# Reshaping a minibinder against a PTS EIIB type-3 domain

The surface covered by the binder was a patch of helices and loops where methionine, proline and aromatic side chains lay among small polar residues, glycines and arginines. It belonged to a PTS EIIB type-3 domain-containing protein from Bacillota.

Target sequence: MLVYICCSGGATSSLFCSKIGQASDEKVLVEHIFIVLQDLEHLMESYDMILAYGPAELLNDRQVEKYHLDKIITSVWIAPQVRYLKETIFKAMMPYNIPVHLVDMRAFGTMNGKKALDDIKASL

Starting minibinder, 65 residues: GLEGLTEEEKIIILFFEEFKESLKEHPDDEDKEELIEFIKELIKESDNPDFIEELKKALKEVKNI

Folding the sequences together gives this model.
């Protein structure tokens, strides 16, 4: 399955996603969404979970149609720095039945990958 | 300065700078209040005076948003 971490592109987001991957006992890939999309079928077969990170600008009808994101994304998690987009992203993902969540601010700020992973798994 | 901080503490300060910039451009009272509470919790828990000093600077800046 693929979980999308929507982030600002700041220095902390890839480190945070790495901390989530490190907290898992399962085979987890942490990678930028456009790298994942280049080899999607192989990567989806190779890993139990893909934590793909990338921009909010991916999350609209045009990009969903282009990349078939409605068949790919299990859930969206919004990093604290882009929380201001939560209503826009929720409305954009609602027609596709893709759930949208907020990453816990304290988990993100302290790089608590375990807490974030637990929240992601609990939402499944 | 940041020379008295651990790598983990530096990352936390960087996160606060990133979130502070987001709040300046896109104000949200609930997010602001949550960030203020988070900074206060870290000030209360920390034993590092250099980190506390940086946290107090961040708290003052966020309150003025």
């Amino acid at each position: 399955m693929l979980v999308y971490i929507c982030c600002s592109g700041g220095a902390t987001s890839s480190l945070f996603c790495s901390k989530i991957g490190q907290a898992s006992d399962e085979k987890v890939l942490v990678e930028h969404i456009f790298i994942v999309l280049q080899d999607l079928e192989h990567l989806m077969e190779s890993y139990d979970m893909i934590l793909a990170y990338g921009p909010a600008e991916l999350l609209n009808d045009r990009q969903v149609e282009k990349y078939h994101l409605d068949k790919i994304i299990t859930s969206v998690w919004i990093a604290p720095q882009v929380r201001y987009l939560k209503e826009t992203i929720f409305k954009a993902m609602m027609p596709y039945n893709i759930p949208v969540h907020l990453v816990d601010m304290r988990a993100f700020g302290t790089m608590n990958g375990k807490k974030a992973l637990d929240d992601i798994k609990a939402s499944l | 300065g940041l020379e008295g901080l651990t790598e983990e503490e530096k990352i936390i300060i960087l996160f606060f700078e990133e979130f502070k910039e987001s709040l300046k451009e896109h104000p949200d009272d609930e997010d602001k209040e949550e960030l203020i509470e988070f900074i206060k919790e870290l000030i209360k828990e920390s034993d590092n005076p250099d980190f506390i000093e940086e946290l107090k600077k961040a708290l003052k800046e966020v309150k003025n948003i």

The binder's first helix ran across target T12, L15, P80, Q81, M105 and the stretch from F108 to M111. Its second helix also met target M105, G109 and T110, and brought acidic side chains to target R83 and R106.

All structures and binding outcomes here were computed, and none came from an assay. Each candidate carried one or more swaps in the binder and was compared with the current lead, initially the starting design.

## E34->Y

Binder E34, in the second helix, formed salt bridges with target R83 and R106 and lay against M105. With tyrosine there, the candidate was expected to be a far weaker binder. The new ring still met target M105, but both bridges disappeared, and binder L35 lost its contact with that methionine. A bulky, neutral ring was probably a poor substitute for a carboxylate between arginines.

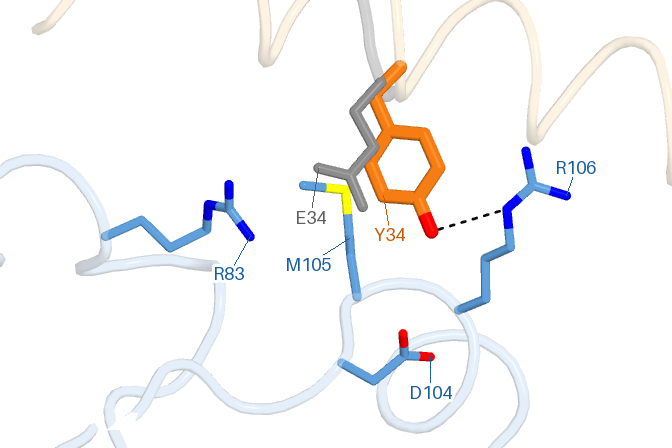
E34->Y, with the old side chain in gray, the new one in orange, and target R83, D104, M105 and R106 in blue. Each close-up shows one of several predicted models, with close polar atoms joined by dashes; the text goes by what most predictions agree on, which may be fewer bonds.

## E3->V

Binder E3 sat in the opening loop without a lasting target contact. Valine left predicted binding about the same, and the swap was not kept. It made no steady contact either, which likely explained why losing the charge mattered little.

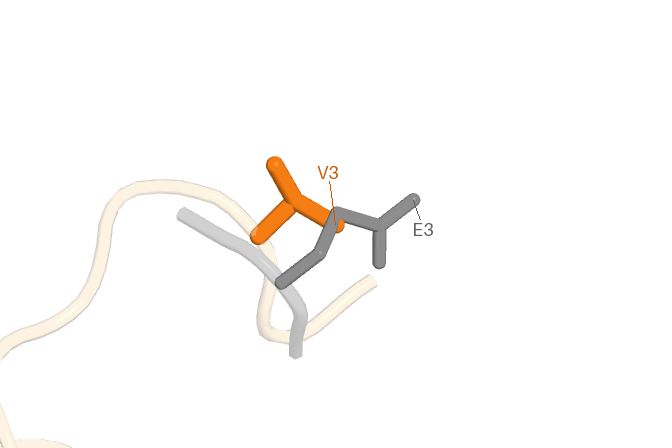
E3->V, with no target residue near enough to be drawn.

## H26->E / F38->Y

Binder H26, in a loop, rested on target Y84, while F38 in the second helix covered target M105, R106, G109 and T110. A far weaker binder was expected from this pair.

Binder E26 still met target Y84, but Y38 reached only M105 and R106, and binder I12 lost target T110. New salt bridges from binder D28 and D31 to target K86 did not compensate. The added hydroxyl may have fitted poorly, although neither swap was tested alone.

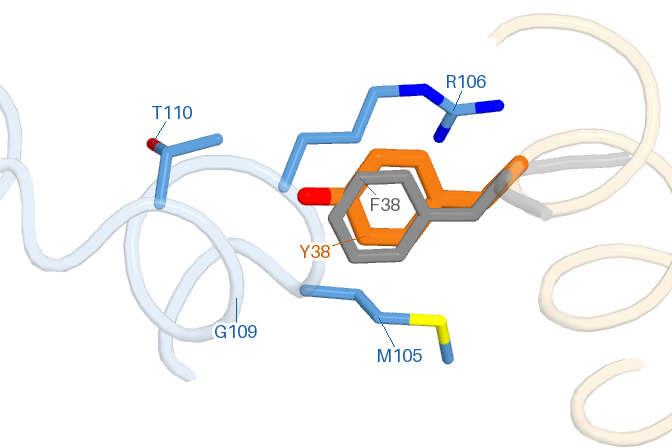
F38->Y beside target M105, R106, G109 and T110.

## F19->W

From the first helix, binder F19 pressed against target P80 and M105. The tryptophan candidate was expected to be a much weaker binder. W19 retained only target M105, while binder F15 and L35 lost that residue and E34 lost its bridge to target R106. The larger ring probably crowded its neighbors.

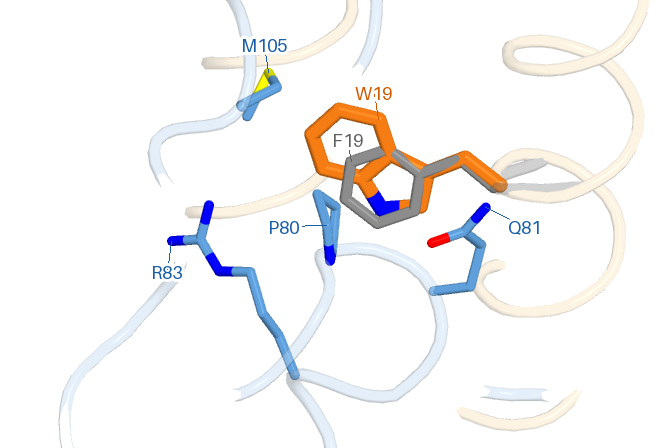
F19->W with target P80, Q81, R83 and M105.

## I11->T / E53->K

Binder I11, in the first helix, touched target L15 and M111, whereas E53 in the third helix had no stable partner on the target. Predicted binding was essentially unchanged, so the current lead stayed. T11 kept only target M111, and K53 made no steady contact, suggesting that a large hydrophobic side chain was dispensable at position 11.

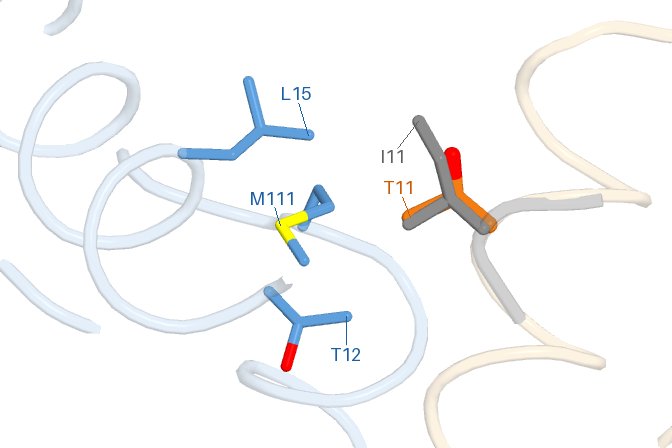
I11->T near target T12, L15 and M111.

## F38->I

The ring of binder F38 spanned target M105, R106, G109 and T110. Isoleucine was expected to give a binder of similar strength and was not adopted.

I38 held only target M105 and R106. Binder F15 and L35 lost target M105 and E34 lost R106, while binder E8 gained a salt bridge to target K19 and a contact with M111. Such gains may have offset the losses, but an aromatic ring did not appear essential here.

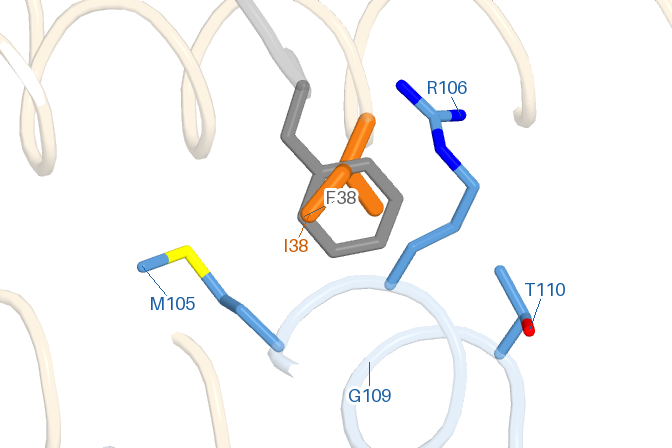
F38->I facing target M105, R106, G109 and T110.

## F15->L

Binder F15, in the first helix, nestled among target P80, Q81, M105, F108 and G109. Replacing it with leucine was expected to make a far weaker binder.

The leucine touched target T12, F108 and G109 but no longer reached P80, Q81 or M105. Binder I11 and I12 also lost target L15 and T110, respectively. Hydrophobicity alone seemed insufficient: the broad ring probably spanned a patch that leucine could only partly cover.

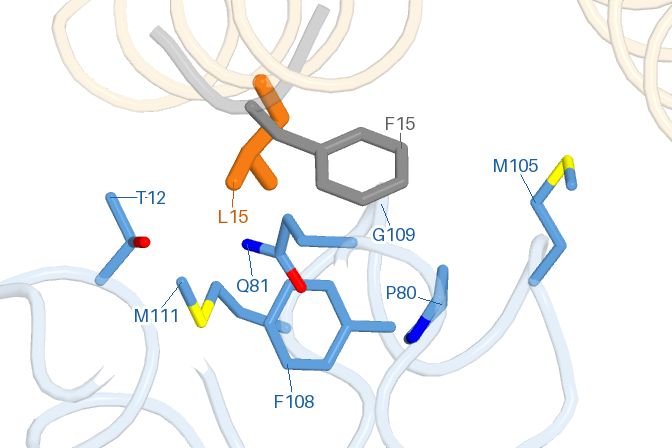
F15->L among target T12, P80, Q81, M105, F108, G109 and M111.

## I12->V

Binder I12, in the first helix, leaned on target T110. The valine candidate was expected to be a comparable binder and was set aside. Valine preserved the contact, so the extra carbon of isoleucine apparently contributed little.

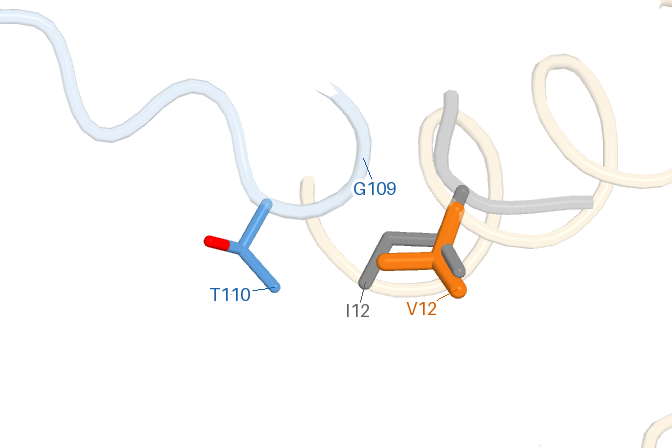
I12->V next to target G109 and T110.

## E37->D / F38->E

In the second helix, binder E37 only grazed target R106, while F38 covered M105, R106, G109 and T110. Together the swaps were expected to yield a much weaker binder.

D37 had no lasting contact, and E38 kept target M105 and R106. Binder E45 replaced E34 in bridging to target R106, and binder L35 lost M105. Isoleucine at position 38 had tolerated similar losses, so placing a charge beside the methionine was a likelier cause, though E37->D could have contributed.

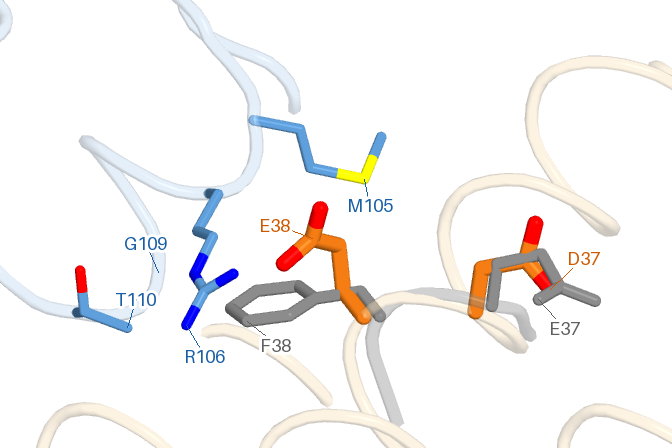
E37->D and F38->E with target M105, R106, G109 and T110.

## I12->T / K40->Q

Binder I12 contacted target T110, and K40 in the second helix had no steady target partner. This candidate was expected to be a stronger binder and became the current lead, carrying both swaps forward.

Binder T12 settled against target G109 and hydrogen-bonded to its backbone, while Q40 remained unengaged. Threonine resembles valine in shape but offers a hydroxyl, and glycine leaves its backbone accessible. The new bond was therefore a plausible explanation, although its effect was not separated from K40->Q.

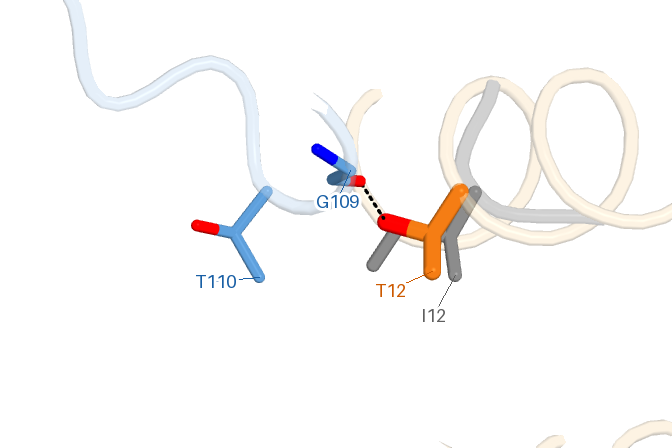
I12->T next to target G109 and T110.

## F15->P / F19->L

Binder F15 and F19 both met target P80, Q81 and M105, with F15 extending to F108 and G109. The resulting candidate was expected to be a far weaker binder.

L19 kept its position's contacts, but P15 reached only target T12, F108 and G109. Binder T12 lost its hold on target G109, hydrogen bond included. Loss of the F15 ring was again a likely cause, perhaps compounded by proline distorting the helix, but a cost from L19 could not be excluded.

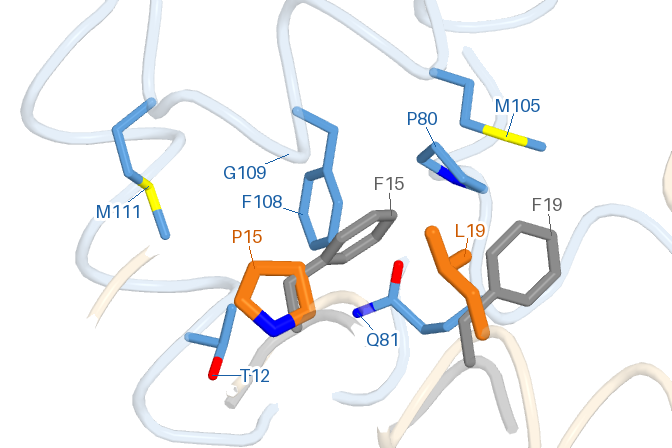
F15->P and F19->L among target T12, P80, Q81, M105, F108, G109 and M111.

## I11->P

Binder I11 lay against target L15 and M111. With proline, a stronger binder was expected, and this candidate became the current lead. P11 touched the same residues, so the contacts did not explain the gain. Proline is better tolerated early in a helix than midway along it, and its rigidity may have helped here.

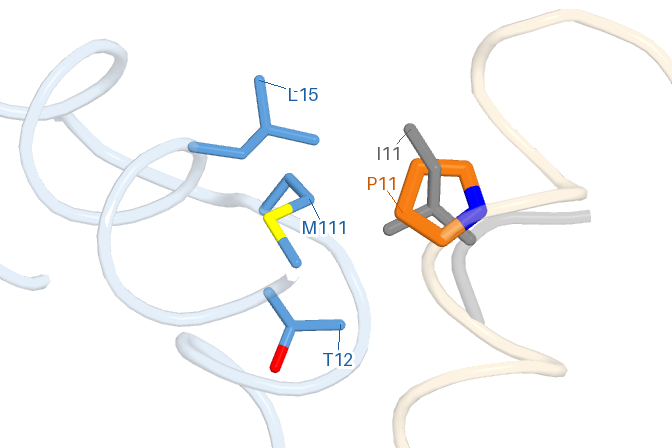
I11->P near target T12, L15 and M111.

## F19->Y / F38->D

Binder F19 touched target P80, Q81 and M105, and binder F38 covered target M105, R106, G109 and T110. This combination was expected to be a much weaker binder.

Y19 gave up target Q81 and gained a hydrogen bond to R83, while D38 lost G109 and T110. Binder E45 again took over the bridge to target R106 from E34. The resemblance to the earlier E38 candidate suggested that an acid suited position 38 poorly, though neither case isolated it.

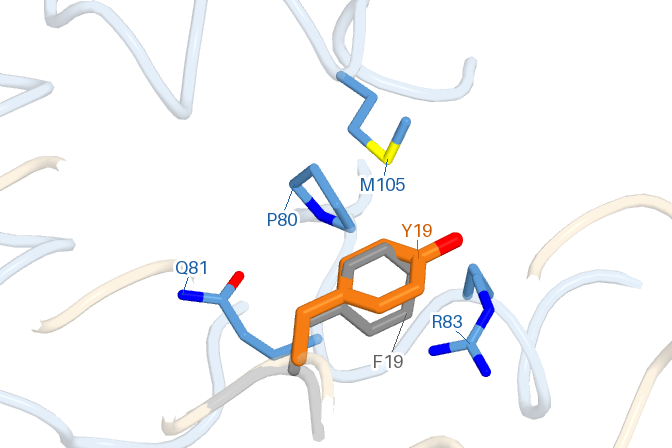
F19->Y with target P80, Q81, R83 and M105.

## T12->I / F19->M

Binder T12 hydrogen-bonded to the backbone of target G109, while binder F19 met target P80, Q81 and M105. Expected binding hardly moved, and the current lead was retained. I12 returned to target T110 without the hydrogen bond, and M19 touched only P80 and Q81. Either both swaps were neutral or their effects cancelled.

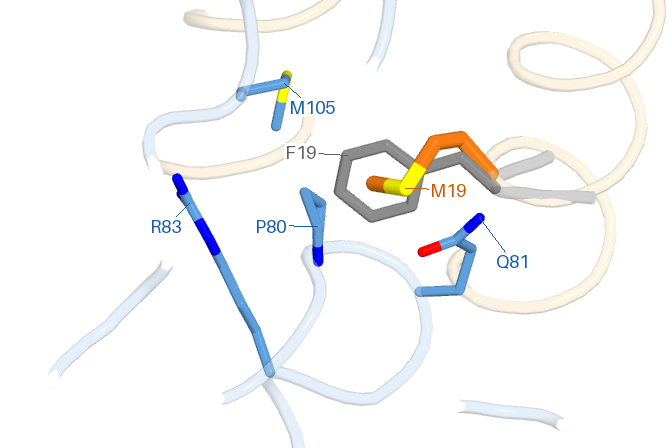
F19->M with target P80, Q81, R83 and M105.

## L2->M / F19->M

Binder L2, in the opening loop, had no persistent target contact, and F19 rested on target P80, Q81 and M105. The pair was expected to produce a stronger binder, and both swaps entered the current lead.

M2 made no steady contact, and M19 again met target P80 and Q81, so no added contact explained the gain. Flexible methionine may have fitted this loop better, a benefit perhaps masked earlier by the loss of binder T12. A contribution from M2 remained possible.

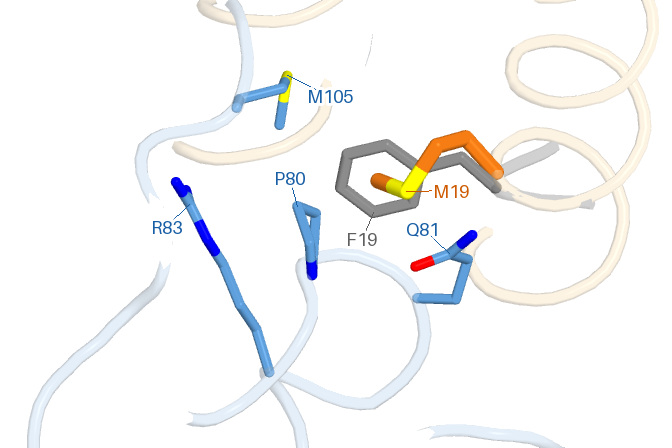
F19->M beside target P80, Q81, R83 and M105.

## K24->R / L35->Y

Binder K24, in the first helix, lacked a steady target contact, while L35 in the second lay against target M105. The candidate was expected to be a weaker binder.

R24 found no partner, and Y35 only brushed target M105. Binder E18 also lost its hydrogen bonds to the backbone of target A11 and T12, hinting that the larger ring had shifted how the binder sat.

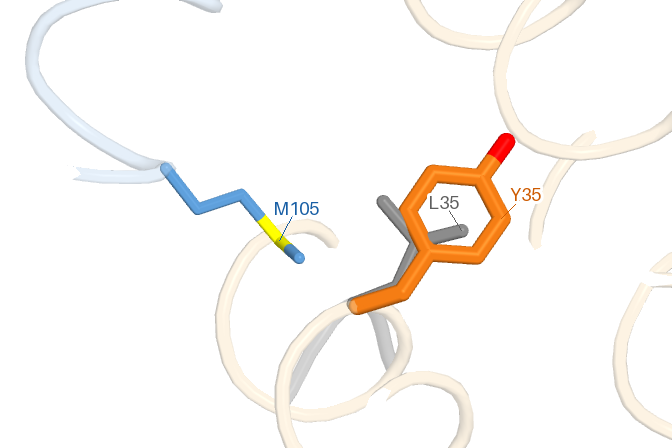
L35->Y beside target M105.

## D31->T / E41->K

In the second helix, binder D31 and E41 formed salt bridges with target R83 and R106, respectively. A binder of about equal strength was expected, and neither swap was kept.

T31 only skimmed target R83 and M105, K41 put a positive charge near R106, and binder E34 lost its bridge to that arginine. These ion pairs apparently mattered little, perhaps because water competes well for exposed charges.

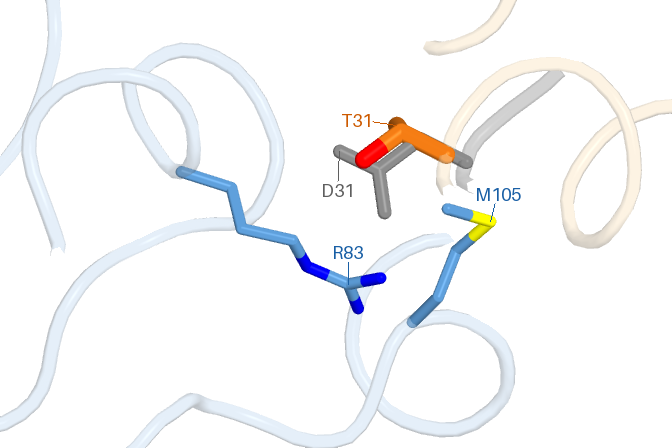
D31->T near target R83 and M105.

## L14->Q / E37->N

Binder L14, in the first helix, and E37 made only glancing contact with target T12 and R106, respectively. Predicted binding stayed level, leaving the current lead in place. Q14 sat more firmly on target T12, but binder E18 lost its hydrogen bond to that residue's backbone, possibly an even trade. N37 still just grazed target R106.

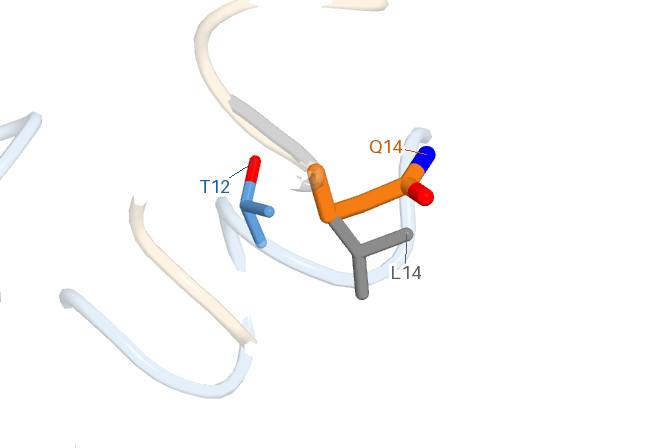
L14->Q beside target T12.

## L14->M / K24->R

Binder L14 lightly touched target T12, and K24 had no lasting contact. This candidate was expected to be neither a stronger nor a weaker binder and was not carried forward. M14 brushed target A11 and T12, R24 remained unengaged, and binder D31 added packing against target R83. Both swapped positions seemed peripheral.

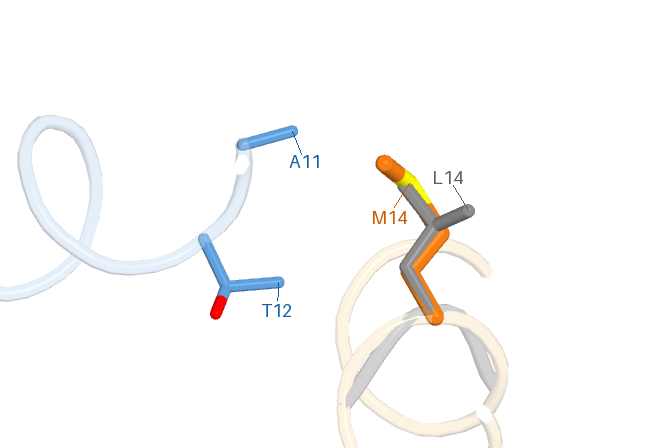
L14->M beside target A11 and T12.

## The final design and what the target favored

The best design came from the L2->M / F19->M candidate and carried L2->M / I11->P / I12->T / F19->M / K40->Q in all. It was expected to be a far stronger binder than the start, and its interface was modelled with confidence.

Final sequence: GMEGLTEEEKPTILFFEEMKESLKEHPDDEDKEELIEFIQELIKESDNPDFIEELKKALKEVKNI

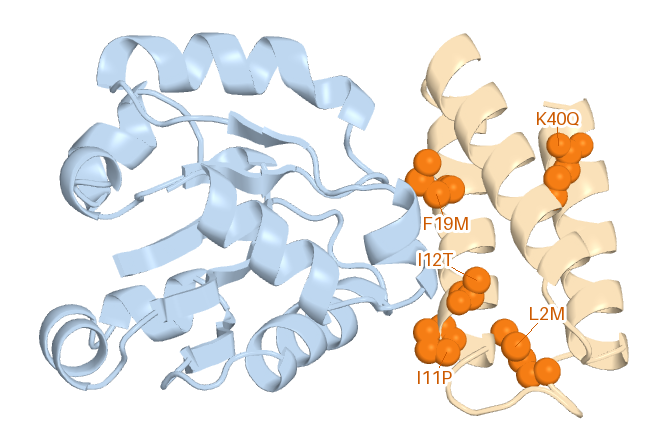
The final complex, with the target in pale blue, the binder in pale orange and side chains that differ from the start as orange spheres.

The predictions favored a nonpolar center, with binder F15 spanning target P80, Q81, M105, F108 and G109. Around it, they favored methionine at binder position 19, leucine at 35, and phenylalanine or isoleucine at 38. Early in the first helix, they preferred proline at 11 and, probably, threonine at 12 to bond with the backbone of target G109.

Among polar contacts, binder E18 held target A11, T12 and Q81, and binder S22 held the Q81 backbone, although neither position was varied. The predictions favored keeping binder E34 beside target R83 and R106, while the acids at 31 and 41 appeared replaceable. The clearest things to avoid were a smaller side chain at 15, tryptophan at 19 and tyrosine at 34. Paired swaps also argued, less directly, against tyrosine at 35 and against tyrosine or an acid at 38.